Engineer: One residue stands out on this target: a tyrosine in a loop, which the binder covers from several sides. The target is a CAP domain-containing protein from Xanthovirga aplysinae, and the binder is a nanobody.
Target: MRNLFLLFIFSTSLFLFSCDNNEVFPEENPTDDNVENEGGSDESSINAEILNLVNLHRSSIGKPPLEANEVLFEEAKKHTEYMISIDDINHDGFDERADRIREAVNGSSVAENVAYGYPTAEDVVNGWLNSPGHRKNIEGDYTLSGISALRNKNGVYFYTHIFLKQ
Starting binder: QVQLVESGGGLVQPGGSLRLSCVDSRSIVSISFANWYRQAPGKERELVAALTTSGRTHYADSVKGRFTISRDNAKNTVYLQMRDLKPEDTAVYYCNLALVDPGSPLPWGQGTQVTVSS

A model of the two together, with the target as the first chain:
């Protein structure tokens, strides 16, 4: 009777039917920054924007916001770096990562979304929300968040978003 | 094995137009979220345009108003219509797809060369 099973619909189930249609999201304007407050607005800024968009979605369905957590961020960053290093998105090492996080923050359930190739925070959040398994993680009963978006050598973003219930 | 193939590049004078195509050579993959990148000699690859699954578009500032990305679902093809081309648009153009499911990103294709010279 454990959520454990639900969390892992991974992968395998490329069931395919019935999906394409209902995941349309309302449009949002991209951030309009004629002002270039550079450097500091690269990876840390996109991480914050992803969390803001995820929390906006959660608010629209009556869920409390997720709070950013440094332990989850550091684990997300390590995984994003790993995925870049092998040019593959995956959940390798998730069980160990989840165990470390649960112990560090006295948590219970852990979930993870990954992605490649979305150029902005809005794009990746919409990409996850248009995928039922990934949307379930975003909408789940979690309290803490860690997000790391990093570009590879070709300027393409890899993403890891870790969710935890404390 | 799926392979994206870029075409439609060429030599053109400033102010000219070209239309690039990105097609799945095996017609196996539905192109739902596509990006165009470009790489000029000695520079890093940069995003030029993106077309989301829902049909939203966005563009690099340097090409806004001149470039248009679009999709023909019946042909499983994504286009980049380039107008008012400038010498700084000279580059090799590549397409790529976004994904959220585990797996390797599709390899970059050979790209298509666009050369704008007076």
């Amino acid at each position: 009777m454990r959520n454990l099973f639900l969390l892992f619909i991974f992968s395998t189930s490329l069931f395919l039917f019935s999906c394409d249609n209902n995941e349309v999201f309302p449009e949002e304007n991209p951030t309009d920054d004629n002002v270039e407050n550079e450097g500091g607005s690269d990876e840390s800024s996109i991480n914050a924007e992803i969390l803001n968009l995820v929390n906006l979605h959660r608010s629209s369905i009556g869920k409390p916001p997720l709070e950013a957590n440094e332990v989850l961020f550091e684990e997300a960053k390590k995984h994003t770096e790993y995925m870049i290093s092998i040019d593959d998105i995956n959940h390798d090492g998730f069980d160990e990562r989840a165990d470390r996080i649960r112990e560090a923050v006295n948590g219970s359930s852990v979930a993870e979304n990954v992605a490649y190739g979305y150029p902005t925070a809005e794009d990746v959040v919409n990409g996850w929300l248009n995928s039922p398994g990934h949307r379930k993680n975003i909408e789940g009963d979690y309290t803490l968040s860690g997000i790391s978006a990093l570009r590879n050598k070709n300027g393409v973003y890899f993403y890891t978003h870790i969710f935890l219930k404390q | 094995q799926v392979q994206l193939v870029e075409s439609g590049g060429g030599l053109v004078q400033p102010g000219g137009s070209l239309r690039l195509s990105c097609v799945d050579s095996r017609s196996i993959v539905s192109i739902s979220f596509a990006n165009w990148y470009r790489q000029a000699p000695g520079k890093e690859r940069e995003l030029v345009a993106a077309l989301t699954t829902s049909g939203r578009t966005h563009y690099a500032d340097s090409v806004k108003g001149r470039f248009t990305i679009s999709r023909d679902n019946a042909k499983n093809t994504v286009y980049l219509q380039m107008r008012d081309l400038k010498p700084e648009d000279t580059a090799v153009y590549y397409c790529n797809l976004a994904l959220v499911d585990p797996g390797s990103p599709l390899p970059w294709g050979q790209g298509t060369q666009v050369t704008v010279s007076s």
What holds the two together at the start?

Analyst: The tyrosine is the target's Y118. In the model, binder residues F33 in CDR1 and A98 and V100 in CDR3 pack against it. Around it, R56 in CDR2 forms a salt bridge with the target's E122, H58 hydrogen-bonds to D123, and CDR3 runs on past Y116 and I89 towards the acidic D87 and D88. Numbers simply count along each chain. All of this, outcomes included, is computed from interface scores; no experiment backs it.

Engineer: The first variant is S to R at position 104, in CDR3. Does it represent an improvement in binding to the target?

Analyst: Yes, a predicted improvement, and it becomes the incumbent. S104 hardly reaches D87 and D88. R104 packs on D88, and its side chain hydrogen-bonds to the backbone of I86 and D87, though P105 gives up its packing on D87. A long, positive side chain probably suits this acidic edge.

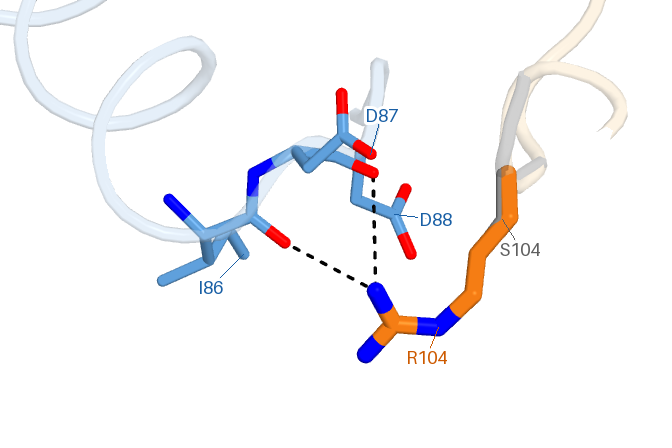
S to R at position 104, with the old side chain gray, the new one orange and target residues I86, D87 and D88 blue. Dashes in these pictures mark polar contacts in a single prediction; the discussion ignores those that don't recur across predictions.

Engineer: Next, H to K at position 58 in CDR2, together with V to P at position 100 in CDR3. Is binding tightened or loosened?

Analyst: Loosened, and by a wide margin in the predictions, so the incumbent stays. H58 hydrogen-bonds to D123, while V100 packs on Y118, W128 and H134 and makes a backbone hydrogen bond to H134. The variant's modelled pose is too uncertain to show what replaces them. Proline restricts the backbone, a possible cost at 100, but the pair can't be separated.

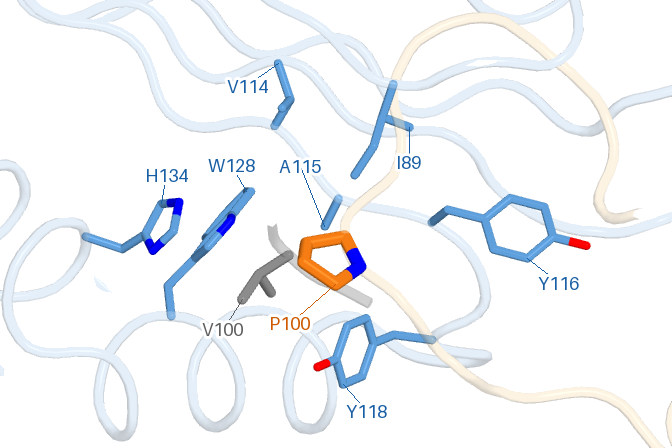
V to P at position 100, laid onto the earlier design's pose, near target residues Y118, W128 and H134.

Engineer: Identify the impact of F to W at position 33 in CDR1 plus R to H at position 56 in CDR2.

Analyst: Predicted binding strength decreases sharply; the incumbent stays. F33 packs on Y118, P119 and D123, and R56 holds its salt bridge with E122. No dependable arrangement emerges for W33 or H56. Tryptophan is bulkier and histidine a weaker positive charge, so either could be at fault.

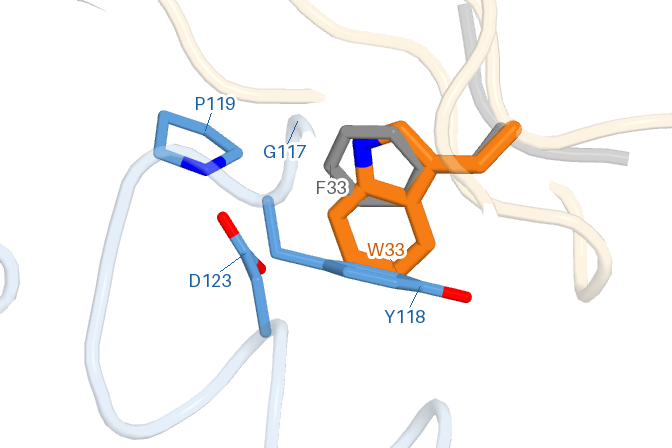
F to W at position 33, near target residues G117, Y118, P119 and D123.

Engineer: If you tried H to Y at position 58 with P to L at position 105, in CDR3, what would you anticipate?

Analyst: A steep predicted decline, so the incumbent is unchanged. H58 is the partner of D123, and P105 packs on Y116. The model doesn't settle on a pose for the replacements. Both are larger than what they replace, so crowding is one possible reason.

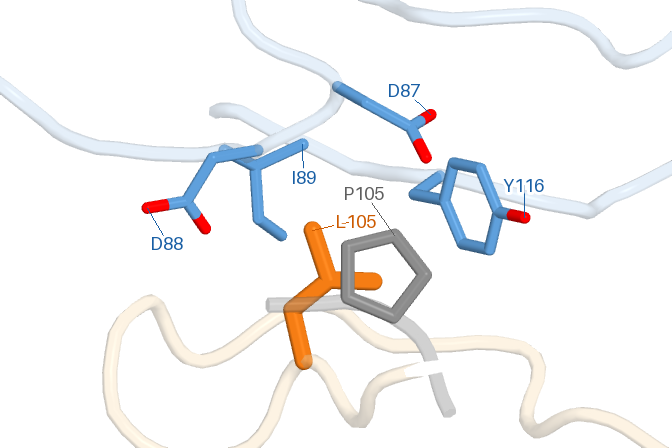
P to L at position 105, near target residues D87, D88, I89 and Y116.

Engineer: Does F to V at position 33, combined with D to L at position 101 in CDR3, represent an improvement?

Analyst: Yes, by prediction, and this variant is the new incumbent. The contacts don't explain it. V33 keeps only the packing on Y118, losing P119 and D123, and position 101 makes just slight contact with I89 and H134 before and after. Which mutation helps is unresolved.

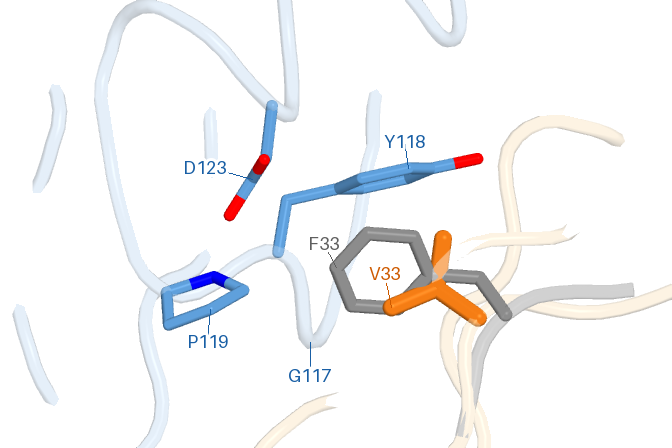
F to V at position 33, near target residues G117, Y118, P119 and D123.

Engineer: Now two neighbors in CDR3: A to P at position 98 and L to M at position 99. Tightened or loosened?

Analyst: Tightened, according to the predictions, and the pair is carried forward. P98 still packs on G117 and Y118. M99 still packs on I89 and Y116 and keeps its backbone-to-backbone hydrogen bond with Y116, plausibly because methionine is about as greasy as leucine. Elsewhere, T52 gains packing on D123 and P105 on D87, while V33 loses Y118, R56 a salt bridge with D123, and H58 its packing on D123. That mixed ledger doesn't account for the gain.

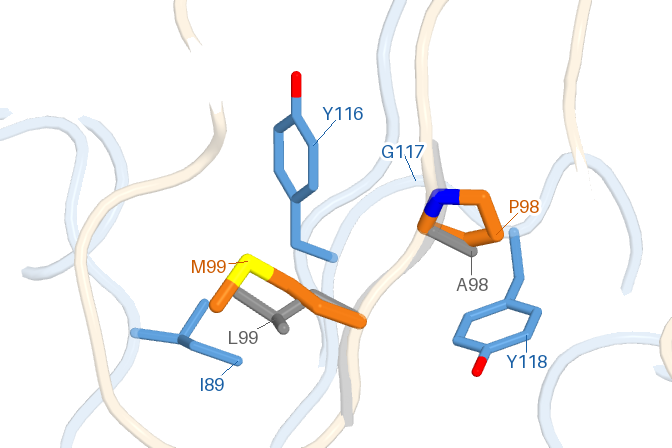
L to M at position 99 and A to P at position 98, with the old binder laid onto the new pose, near target residues I89, Y116, G117 and Y118.

Engineer: Identify the impact of V to I at position 100 and G to P at position 103, both in CDR3.

Analyst: Predicted binding strength falls a long way, and the incumbent stands. V100 fills the space by Y118, W128 and H134, and G103 shares a backbone-to-backbone hydrogen bond with I89. Neither replacement can be placed reliably. Proline's stiffness may disturb the backbone at 103, though the extra bulk of I100 can't be ruled out.

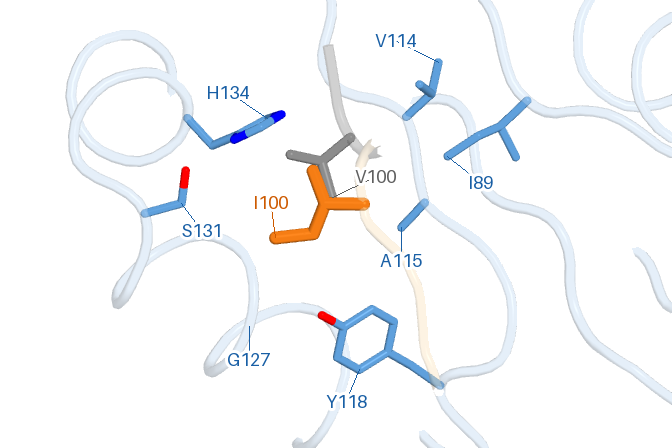
V to I at position 100, near target residues Y118, G127, S131 and H134.

Engineer: What would you anticipate from R to I at position 56 with L to Q at position 97, in CDR3?

Analyst: A predicted decline, so the incumbent remains. R56 packs on E122 and forms a salt bridge with it; I56 only grazes E122, D123 and N126. Position 97 has slight contact with Y116 either way. Losing a positive charge beside an acid is the likelier cause.

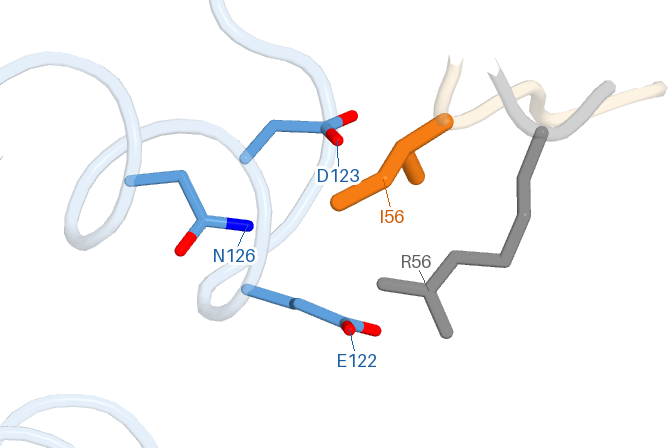
R to I at position 56, near target residues E122, D123 and N126.

Engineer: Does P to I at position 98, along with P to Y at position 105, represent an improvement?

Analyst: No, a large predicted regression; the incumbent holds. P98 packs on G117 and Y118, and P105 on D87 and Y116. The new side chains have no trustworthy placement. Both are bulkier than proline, which may be too much here.

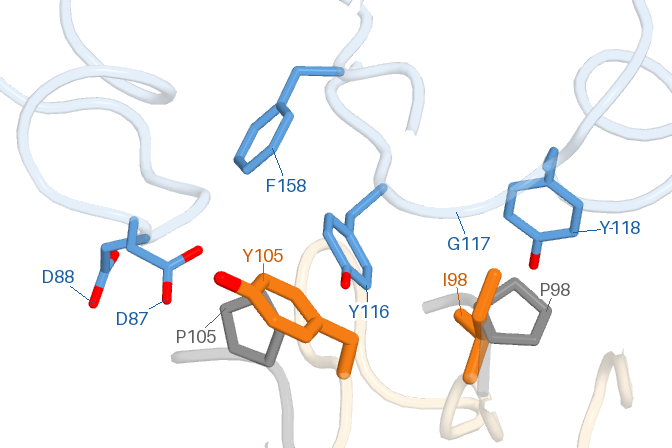
P to Y at position 105 and P to I at position 98, laid onto the earlier design's pose, near target residues D87, Y116, G117 and Y118.

Engineer: With A to I at position 50 in CDR2 and N to M at position 96 in CDR3, is binding tightened or loosened?

Analyst: Loosened heavily, the predictions say, and the incumbent stays. I50 gains packing on P119, but N96 loses its hydrogen bond to Y116, with M96 packing on G117 instead. W108 also loses its packing on V156. Methionine's side chain is a poor substitute for asparagine's polar one, a likely part of the cost.

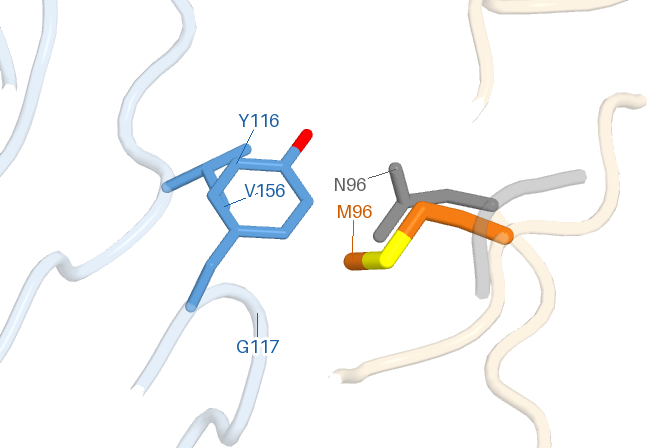
N to M at position 96, near target residues Y116, G117 and V156.

Engineer: Identify the impact of R to K at position 104, on its own.

Analyst: Predicted binding strength is essentially unaffected, so the incumbent is kept. K104 makes the same side-chain hydrogen bonds to the backbone of I86 and D87. Both residues are long and positive, which probably explains the tie.

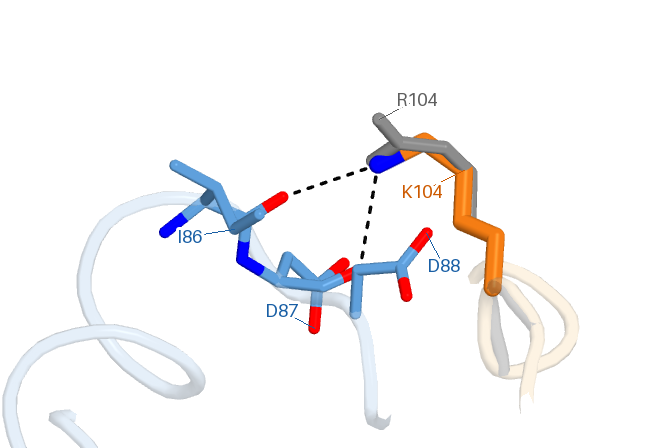
R to K at position 104, near target residues I86, D87 and D88.

Engineer: What do you anticipate from L to F at position 97 and P to L at position 102, both in CDR3?

Analyst: A severe decline in predicted binding, leaving the incumbent in place. This is surprising from the contacts alone: L97 only brushes Y116, and P102 only brushes I89, N90 and H91. With no firm pose for the variant, the cause stays open.

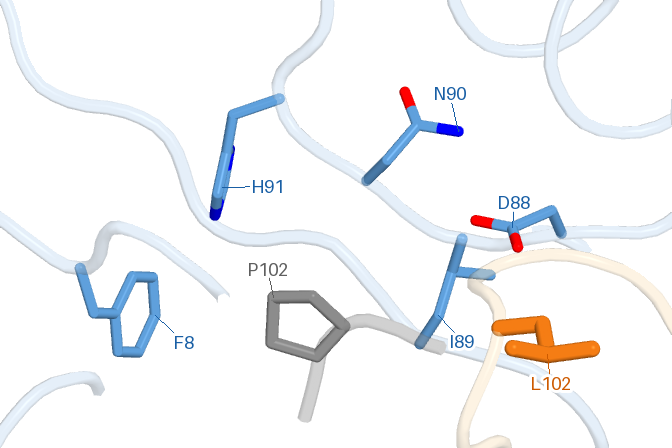
P to L at position 102, laid onto the earlier design's pose, near target residues D88, I89, N90 and H91.

Engineer: Does V to Y at position 100, paired with P to L at position 105, represent an improvement?

Analyst: No, a major regression in the predictions, and the incumbent stays. V100's packing on Y118, W128 and H134 and P105's on D87 and Y116 are both put at risk, and the model offers no reliable substitute. Tyrosine is much larger than valine, so a poor fit is plausible.

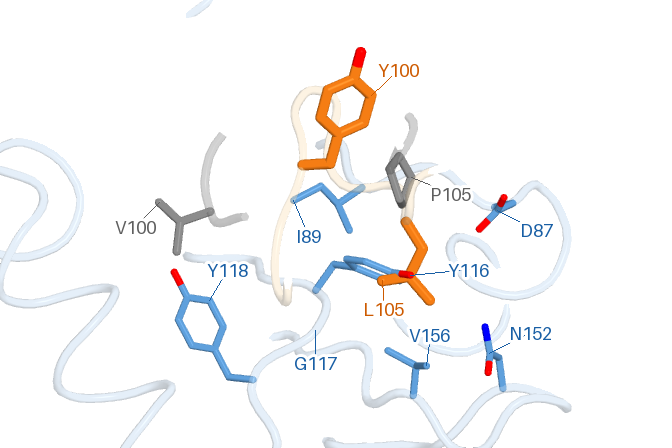
V to Y at position 100 and P to L at position 105, laid onto the earlier design's pose, near target residues D87, I89, Y116 and Y118.

Engineer: Now V to F at position 33, with S to D at position 54 in CDR2. Tightened or loosened?

Analyst: Tightened, as predicted, and the variant becomes the incumbent. V33 has no steady contact at this stage; F33 packs on Y118, P119 and D123, as a larger aromatic ring plausibly can. R56 regains a salt bridge with D123 and H58 its packing there, while T52 loses its own. R104 swaps its side-chain bond to D87's backbone for a backbone hydrogen bond to D88. Position 54 touches nothing steadily, so its share is unknown.

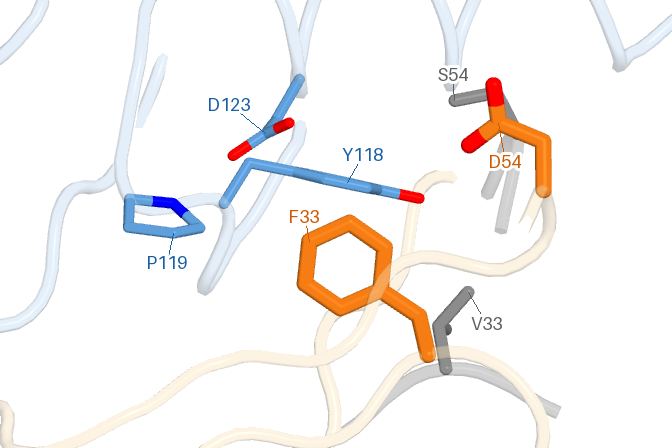
V to F at position 33 and S to D at position 54, near target residues Y118, P119 and D123.

Engineer: Identify the impact of P to A at position 98 and R to T at position 104.

Analyst: Predicted binding strength decreases, so the incumbent stays. A98 still packs on G117 and Y118. T104 keeps the backbone hydrogen bond to D88 and even adds a side-chain one, but P105 loses its packing on D87. Losing arginine's positive charge among acids may outweigh the added bond.

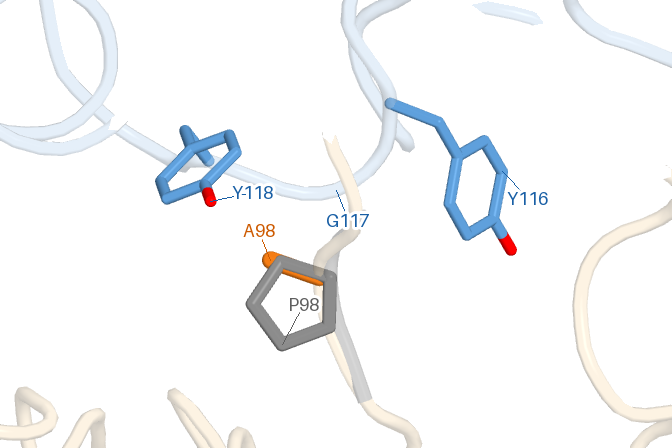
P to A at position 98, near target residues Y116, G117 and Y118.

Engineer: Which design is best overall, then?

Analyst: The incumbent, predicted to bind far better than the start. It differs by D54, P98, M99, L101 and R104; position 33 is back to F.
Final binder: QVQLVESGGGLVQPGGSLRLSCVDSRSIVSISFANWYRQAPGKERELVAALTTDGRTHYADSVKGRFTISRDNAKNTVYLQMRDLKPEDTAVYYCNLPMVLPGRPLPWGQGTQVTVSS

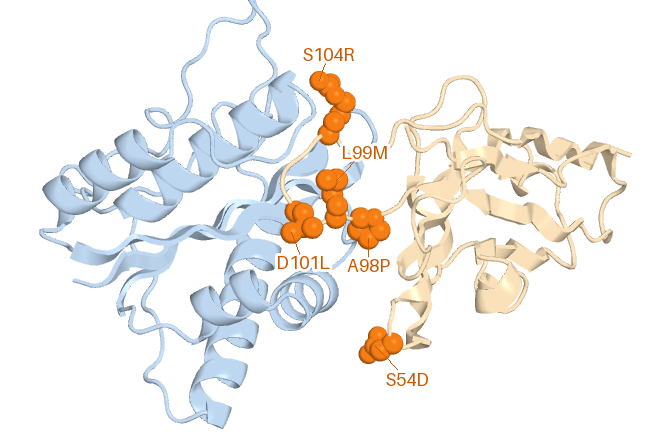
The whole final complex, with the target pale blue, the binder pale orange and the side chains that differ from the start shown as orange spheres.

Engineer: So what does this target want from a binder?

Analyst: The predictions favor a positive charge at 104, by D87 and D88: arginine beats serine and ties with lysine, each tested alone. Everything else was tested in pairs, so it carries more doubt. They favor arginine at 56 facing E122 and D123, histidine at 58 for D123, and asparagine at 96 for Y116. Around Y118 they favor a compact valine at 100 and proline at 98; proline also suits 105, against Y116. Isoleucine, tyrosine and proline at 100 all sit in failed pairs, as do leucine and tyrosine at 105. At 33, phenylalanine makes the broadest contact, yet valine also appears in a winning pair; tryptophan is the one to avoid. Keep glycine at 103, and be wary of bulk or stiffness along CDR3. The benefits of D54 and L101 remain unexplained.